# Reshaping a minibinder against a Nostocales DUF433 protein

The starting design was a 92-residue minibinder that laid two helices across its target, a DUF433 domain-containing protein from Nostocales.

Target: MDWQQYIHSDPKILLGKPTVKGTRLSVEFLLSLFAAGWTEQQVVKNYPTLTPEALRAVFAFTAECMREESFL

Starting design: MSKLEKKIKELDKLLKKQSKRMKKMRKKMRKEFKKIEKKLADGDEDELEKEYFKIIRRYAKKYKKDITEFINLFFKRHEVEEELKKKKKKKQ

Here is the predicted structure of the unmutated complex.
């Protein structure tokens, strides 16, 4: 999955935090919903501007960050 | 050294600091990712993504703050690196 098509930043949106394109939903906010026990289906239902593909891009981005070896 | 190169060096220092705080957690998480990738090597990409979500969700419940800080720094470094690449291409 190429997450770079779905995730960007804009200094005028949430101080440049990684955000889903076309929304004001940050990766941080979505991770907080997952931490609270939300399912993928609950997120898409409650945030209809967020496509299932974009949400999966958030997962792929997070996994790439956690797998990165450069800073070990 | 350019402003962008200085920024990357600053972000690398911050990422190393944050990574040290999360070292055991990240090693465990990476092992779980590798197990699923090996188990589902011939499998459906959708099933692999579902397993990634289960792992991410479980670790987010316990380590959200550390994960969030690392991904924000990682993404910022990615943006600076892409900007630096664009400037080098224009000079060529």
């Amino acid at each position: 999955m190429d997450w770079q098509q779905y995730i960007h930043s804009d200094p005028k949106i949430l101080l440049g935090k990684p955000t889903v394109k076309g929304t004001r939903l940050s990766v941080e906010f979505l991770l907080s919903l997952f931490a609270a026990g939300w399912t993928e289906q609950q997120v898409v239902k409650n945030y209809p501007t967020l496509t299932p593909e974009a949400l999966r891009a958030v997962f792929a981005f997070t996994a790439e960050c956690m797998r990165e070896e450069s800073f070990l | 050294m350019s402003k962008l190169e200085k920024k990357i060096k600053e972000l690398d220092k911050l990422l190393k600091k944050q990574s040290k705080r999360m070292k055991k957690m990240r090693k465990k998480m990476r092992k779980e990712f590798k197990k699923i990738e090996k188990k589902l090597a011939d499998g459906d990409e959708d099933e692999l993504e579902k397993e990634y979500f289960k792992i991410i969700r479980r670790y987010a419940k316990k380590y959200k703050k550390d994960i969030t800080e690392f991904i924000n720094l990682f993404f910022k470094r990615h943006e600076v690196e892409e900007e630096l690449k664009k400037k080098k291409k224009k000079k060529q």

The binder's first helix ran along the target's C-terminal stretch, from Ala63 to Phe71. The second crossed the target's Phe34, Ala35, Phe59 and Phe61 and ended near its Trp3. Structures and binding changes all came from computation, with nothing measured at the bench. Edited residues always belong to the binder, and the partners they touch to the target.

## Histidine in place of Arg57, lysine in place of Glu79

On the second helix, Arg57 lay against the target's Phe34 and Gly37, and Glu79 hydrogen-bonded to Ser9. With both edits in place, predicted binding stayed about level, and the parent sequence was kept. His57 retained Phe34 and bonded to the Trp38 backbone, while Lys79 only grazed Ser9, suggesting that the Ser9 bond was dispensable.

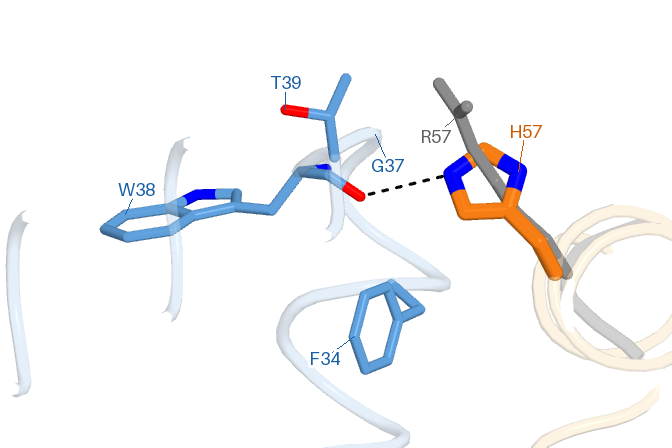
Histidine in place of Arg57 near the target's Phe34, Gly37 and Trp38, with the old side chain gray, the new one orange and target residues blue. The close-ups each come from a single predicted structure, whose polar contacts are dashed; the text counts only contacts that most of the models share.

## Leucine in place of Ile71, tryptophan in place of Phe74

Further along that helix, Ile71 touched the target's Val27, Phe61 and Cys65, and Phe74 touched Cys65 and Glu68. This variant outperformed the parent sequence in the predictions and replaced it. Leu71 traded Val27 for Thr62, and Trp74 spread across Trp3, Phe61, Glu64 and Cys65. The larger ring plausibly covered more hydrophobic surface, though neither edit was tested alone.

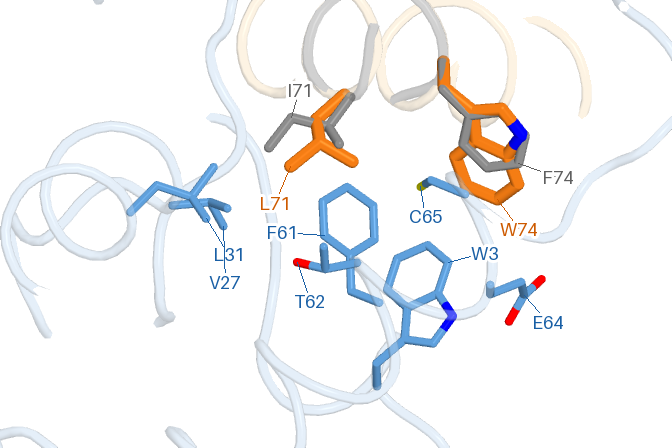
Leucine and tryptophan in place of Ile71 and Phe74, beside the target's Trp3, Phe61 and Cys65.

## Valine in place of Arg26, glutamine in place of Glu79

Arg26, on the first helix, hydrogen-bonded to the backbone of the target's Met66 and Glu68; Glu79 still held Ser9. The pair was predicted to reduce affinity sharply and was dropped. No reliable pose emerged. Since position 79 had tolerated lysine, the likelier cause was valine, whose side chain cannot donate hydrogen bonds.

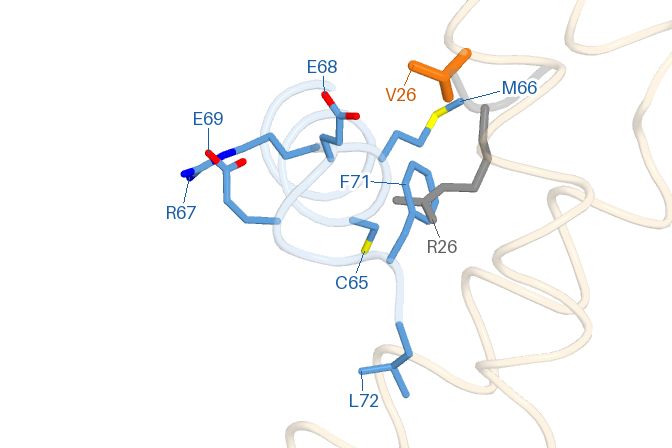
Valine in place of Arg26, near the target's Met66, Glu68 and Leu72.

## Glutamate in place of Met29, aspartate in place of Glu49, leucine in place of Phe75

Met29, on the first helix, rested on the target's Met66. On the second, Glu49 paired with Arg56, and Phe75 nestled among Trp3, Ile7, His8, Ser9, Pro18 and Phe61. For predicted binding the set was severely detrimental, and it was discarded. The complex could not be modelled with confidence. A charge against Met66 or an underfilled pocket could each account for that.

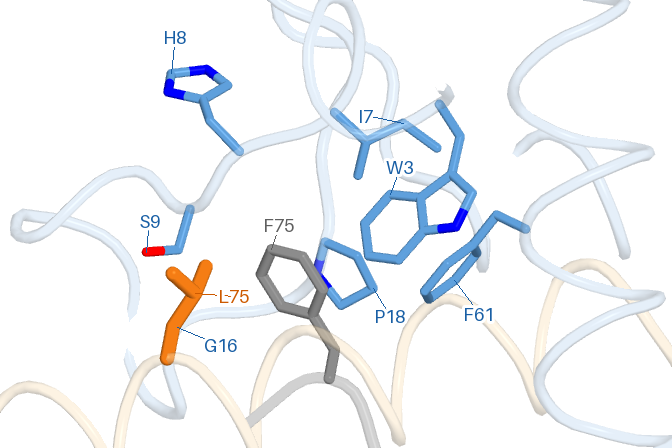
Leucine in place of Phe75, laid onto the earlier pose among the target's Trp3, Pro18 and Phe61.

## Asparagine in place of Asp12, glycine in place of Phe53, serine in place of Arg57, valine in place of Leu71

Asp12, early in the first helix, touched the target's Phe71. Phe53 covered Phe34, Thr39 and Phe59, Arg57 met Phe34 and Gly37, and Leu71 met Phe61, Thr62 and Cys65. The computed outcome was a gain, and this became the parent sequence. Asn12 kept Phe71, Gly53 scarcely reached Phe59, Ser57 kept Phe34, and Val71 kept Phe61 and Cys65. Smaller side chains may have let the helix settle, but the contacts do not explain the gain.

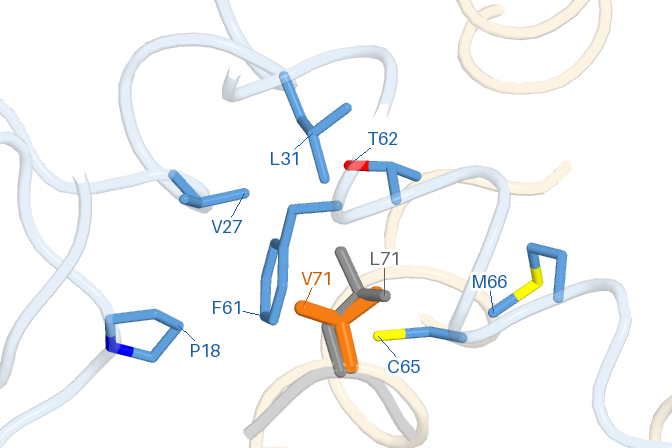
Valine in place of Leu71, beside the target's Phe61, Thr62 and Cys65.

## Aspartate in place of Lys34, valine in place of Lys64, isoleucine in place of Thr68

Lys34, on the first helix, brushed the target's Glu69. On the second, Lys64 lay on Ser32 and Ala35, and Thr68 on Glu28. With these edits, predicted binding fell steeply, so the parent sequence stood. Val64 kept Ala35 and Ile68 added Leu31, but the pose shifted and the start of the first helix left the target's Phe71. Asp34 made no lasting contact and may have been repelled by Glu69.

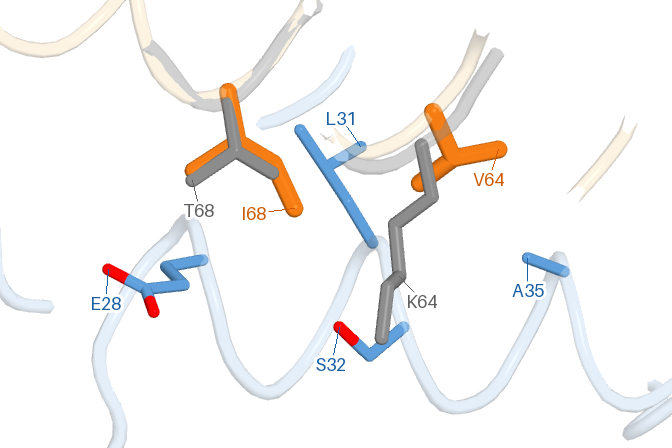
Valine and isoleucine in place of Lys64 and Thr68, near the target's Glu28, Leu31 and Ala35.

## Isoleucine in place of Lys23, phenylalanine in place of Arg26, glycine in place of Ala60

Lys23 and Arg26 both leaned on the target's Leu72, with Arg26 also making its backbone bonds, and the second helix's Ala60 sat on Ala35. The variant badly underperformed the parent sequence in prediction and was set aside, with no trustworthy pose. Position 26 had again lost its hydrogen-bond donor, although glycine could also have loosened the helix.

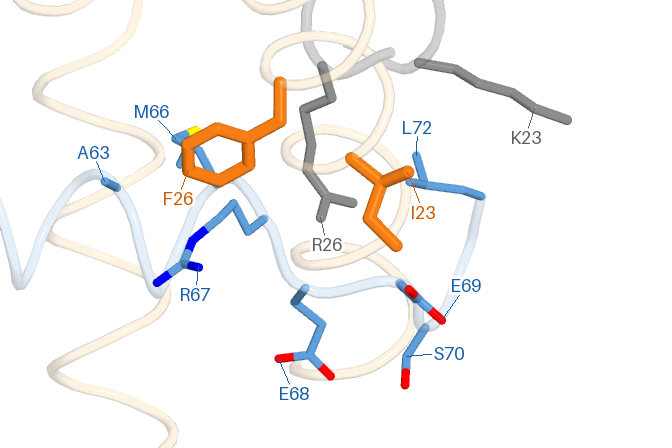
Phenylalanine and isoleucine in place of Arg26 and Lys23, laid onto the earlier pose by the target's Met66, Glu68 and Leu72.

## Tyrosine in place of Phe33, tryptophan in place of Lys64, glutamine in place of Asn72, phenylalanine in place of Trp74

Phe33, on the first helix, fitted against the target's Ala63, Met66 and Arg67. Lys64 lay on Ser32 and Ala35, Asn72 touched Lys17, and Trp74 spanned Trp3 to Cys65. These edits were expected to cut affinity heavily and were not kept. The pose was uncertain. Phe74 had been accommodated in the starting design, so crowding at 33 or 64 seems more likely.

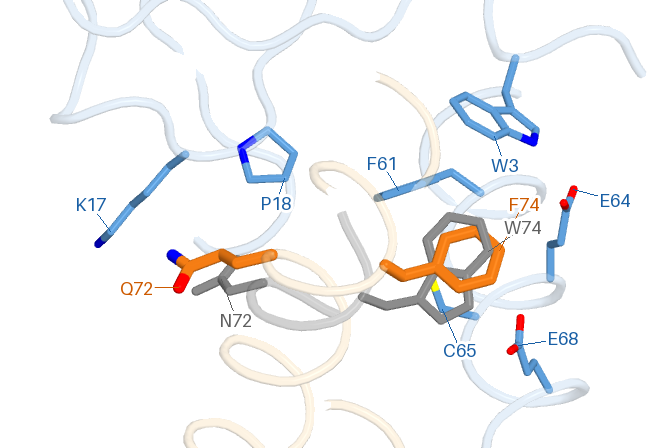
Phenylalanine and glutamine in place of Trp74 and Asn72, near the target's Trp3, Lys17 and Phe61.

## Tryptophan in place of Lys64, isoleucine in place of Val71, serine in place of Asn72, isoleucine in place of Phe75

Along the second helix, Lys64 met the target's Ser32 and Ala35, Val71 met Phe61 and Cys65, Asn72 met Lys17, and Phe75 occupied the pocket by Trp3 and Pro18. For modelled binding this was strongly detrimental, and the parent sequence remained. No dependable pose was found. Bulk at 64 and loss of the ring at 75 had each appeared in an earlier large loss, and either could be responsible.

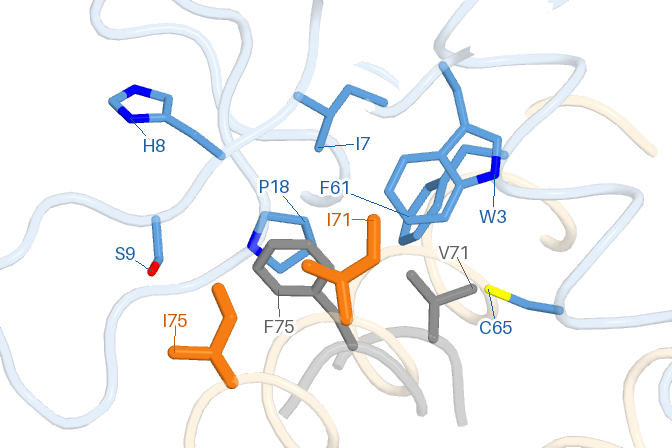
Isoleucines in place of Phe75 and Val71, laid onto the earlier pose near the target's Trp3, Pro18 and Phe61.

## Alanine in place of Met22, leucine in place of Phe33, glutamate in place of Gly53

Met22 and Phe33 both pressed on the target's Met66 from the first helix, while Gly53 hardly met Phe59. The predicted outcome was a large loss, and the edits were dropped. With no credible pose, I can only suggest thinner packing around Met66 or a charge poorly placed beside Phe59.

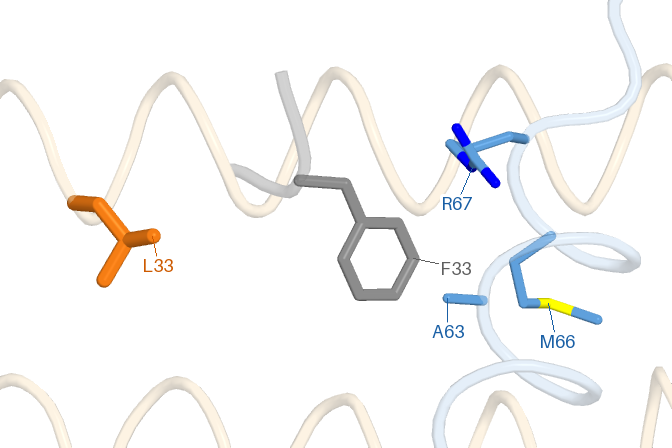
Leucine in place of Phe33, laid onto the earlier pose against the target's Ala63, Met66 and Arg67.

## Arginine in place of Lys50, tyrosine in place of Trp74

Lys50, on the second helix, grazed the target's Glu40, and Trp74 added a hydrogen bond with Glu68 to its packing. With both changed, computed binding held roughly steady, and the parent sequence was unchanged. Arg50 sat near the like-charged Arg56. Tyr74 lost Trp3 but kept Phe61 and Cys65 and bonded to Glu64, apparently a fair substitute.

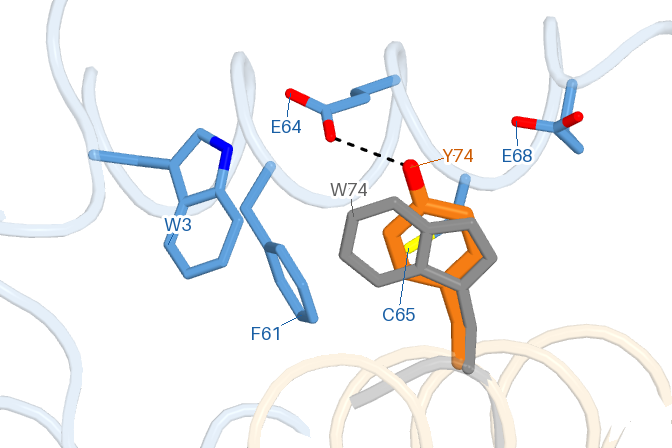
Tyrosine in place of Trp74, among the target's Phe61, Glu64, Cys65 and Glu68.

## Leucine in place of Lys23, serine in place of Lys27

On the first helix, Lys23 rested on the target's Leu72, which Lys27 only skimmed. The variant about matched the parent sequence in prediction and was not adopted. Leu23 kept the contact and Ser27 made no stable one, so neither charge seemed necessary.

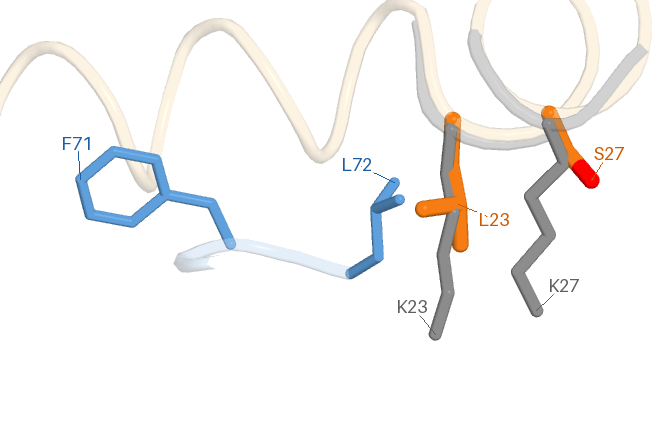
Leucine and serine in place of Lys23 and Lys27, near the target's Phe71 and Leu72.

## Lysine in place of Glu45, tyrosine in place of Asp46, valine in place of Ala60

Early in the second helix, Glu45 bonded to the target's Met1 backbone and Asp46 formed a salt bridge with Arg56; further on, Ala60 touched Ala35. The edits were predicted to roughly preserve affinity and were not carried forward. Lys45 nearly left Met1, Tyr46 lay against Arg56, and Val60 added Leu31 and Phe34. Extra packing may have offset the lost polar contacts, or both mattered little.

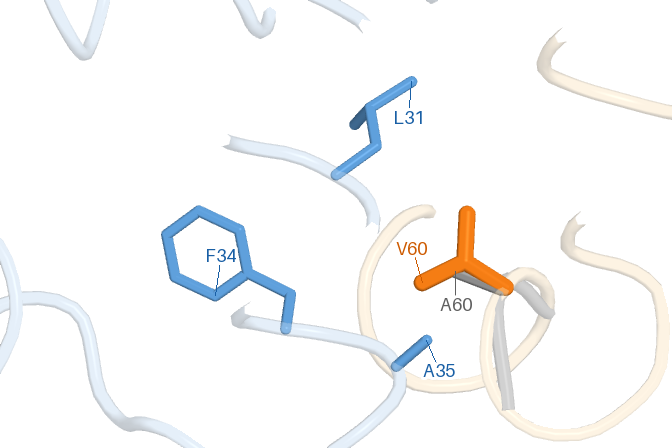
Valine in place of Ala60, against the target's Leu31, Phe34 and Ala35.

## Arginine in place of Lys50, isoleucine in place of Thr68, tryptophan in place of Phe75

Lys50 lay at the fringe near the target's Glu40, Thr68 touched Glu28, and Phe75 sat in the Trp3 pocket. For predicted binding the set was beneficial, and it became the parent sequence. Arg50 again approached Arg56, Ile68 added Leu31, and Trp75 kept most of the pocket contacts while hydrogen-bonding to Ser9 and the Gly16 backbone. An indole suits a hydrophobic pocket with a polar rim, though Ile68 may share the credit. Its presence here also makes Ile68 an unlikely sole cause of the earlier shift in pose.

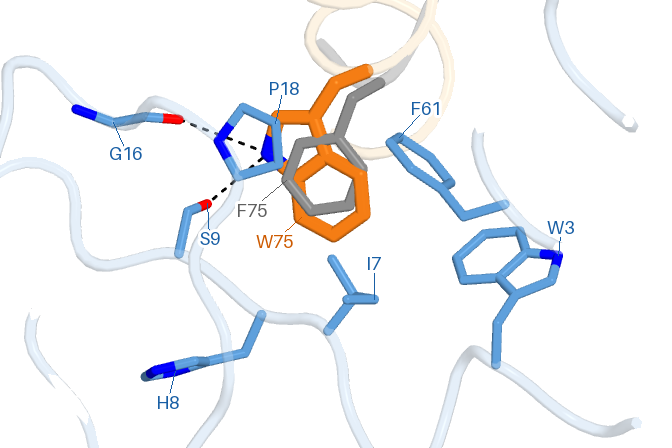
Tryptophan in place of Phe75, among the target's Trp3, Ser9, Gly16, Pro18 and Phe61.

## Leucine in place of Phe33, tryptophan in place of Tyr52, isoleucine in place of Lys64, isoleucine in place of Glu79

Phe33 and the second helix's Tyr52 shared the target's Ala63, Lys64 lay on Ser32 and Ala35, and Glu79 bonded to Ser9. The modelled outcome was a heavy loss, and the variant was discarded. Leu33 and Trp52 made no lasting contact, Ile64 kept only Ala35, and Ile79 scarcely met Ser9. The pose shifted and Arg26 lost its bond to Met66, perhaps because Phe33 had been bracing the first helix.

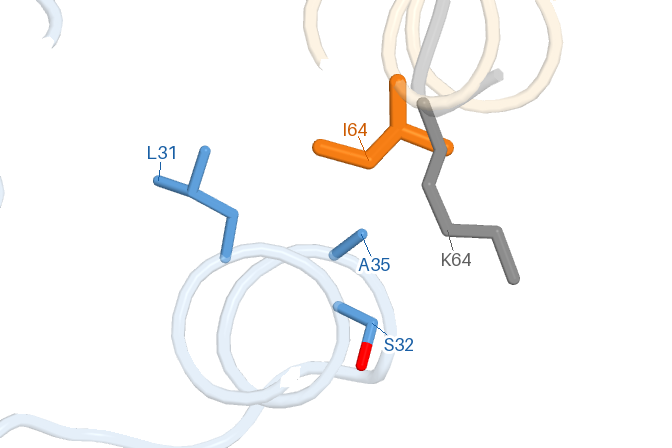
Isoleucine in place of Lys64, near the target's Leu31, Ser32 and Ala35.

## Leucine in place of Glu49, valine in place of Ile55

On the second helix, Glu49 bonded to the target's Met1 backbone and paired with Arg56, while Ile55 had no regular partner. With these edits, predicted binding barely moved, and the parent sequence stayed. Leu49 lay against the target's Met1, Arg56 and Ala60, and Val55 remained uninvolved. Packing apparently could stand in for the salt bridge.

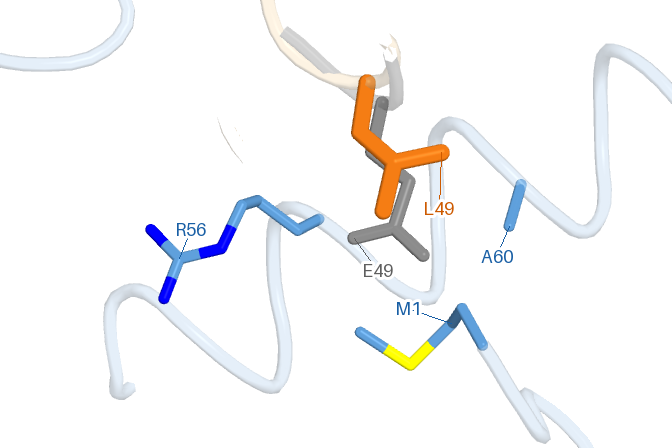
Leucine in place of Glu49, beside the target's Met1, Arg56 and Ala60.

## Tyrosine in place of Trp74, valine in place of Glu79, alanine in place of Lys85

Toward the end of the second helix, Trp74 covered the target's Trp3, Phe61, Glu64 and Cys65, Glu79 held Ser9, and Lys85 had no consistent contact. The variant was computed to be on a par with the parent sequence, which was retained. Tyr74 again bonded to Glu64, Val79 only brushed Ser9, and Ala85 stayed clear. The Ser9 bond from position 79 again looked optional.

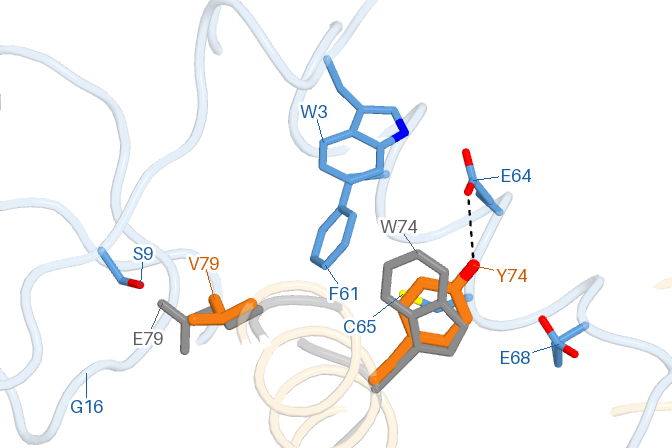
Tyrosine and valine in place of Trp74 and Glu79, near the target's Ser9, Phe61 and Glu64.

## Lysine in place of Arg26, valine in place of Lys64, tyrosine in place of Trp74

Arg26 gripped the backbone of the target's Met66 and Glu68, Lys64 lay on Ser32 and Ala35, and Trp74 covered the Phe61 patch. The edits were expected to leave affinity about the same and were not taken up. Lys26 kept the Glu68 backbone bond, which valine and phenylalanine could not offer, and Tyr74 behaved much as before. Val64 met Leu31 and Ala35; its acceptance here points further to Asp34 in that earlier loss.

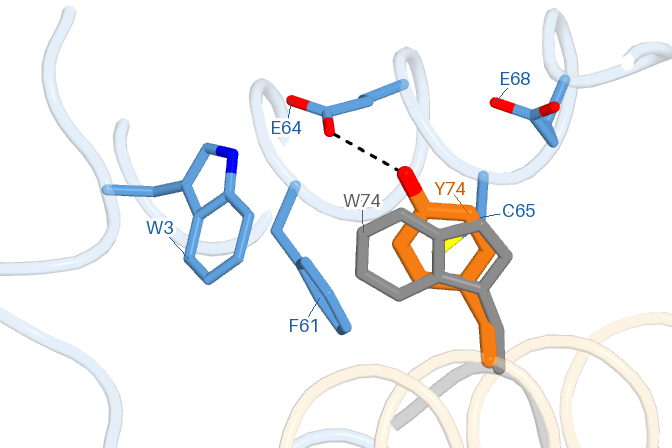
Tyrosine in place of Trp74, by the target's Trp3, Phe61, Glu64 and Cys65.

## The final design and what the target asks of a binder

The best design carried Asn12, Arg50, Gly53, Ser57, Ile68, Val71, Trp74 and Trp75. It was predicted to bind far better than the starting design, with a confidently modelled interface.

Final design: MSKLEKKIKELNKLLKKQSKRMKKMRKKMRKEFKKIEKKLADGDEDELEREYGKIISRYAKKYKKDIIEFVNLWWKRHEVEEELKKKKKKKQ

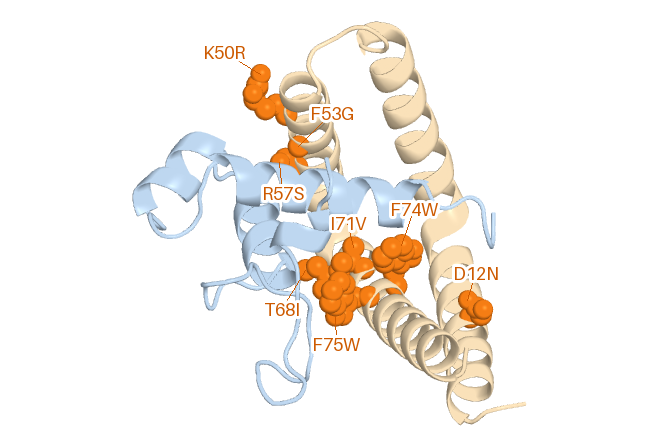
The whole final complex, with the target pale blue, the binder pale orange and side chains that differ from the start as orange spheres.

Because edits always came in groups, these lessons are inferences. On the second helix, the predictions favor a large aromatic at 75, with tryptophan both filling the target's Trp3 and Pro18 pocket and bonding to its rim. They favor tryptophan or tyrosine at 74 and aliphatic side chains at 68 and 71, over the target's Leu31, Phe61 and Cys65. Small residues sufficed at 53 and 57, and the polar contacts from 45, 46, 49 and 79 were replaceable.

On the first helix, the predictions favor a long, positive hydrogen-bond donor at 26 for the target's backbone, with Phe33, Met22 and Met29 kept around its Met66. They argue against hydrophobic residues at 26, replacing Phe33, aliphatic residues at 75, tryptophan at 64, and acidic side chains at 29, 34 or 53, all of which appeared only in variants with large predicted losses.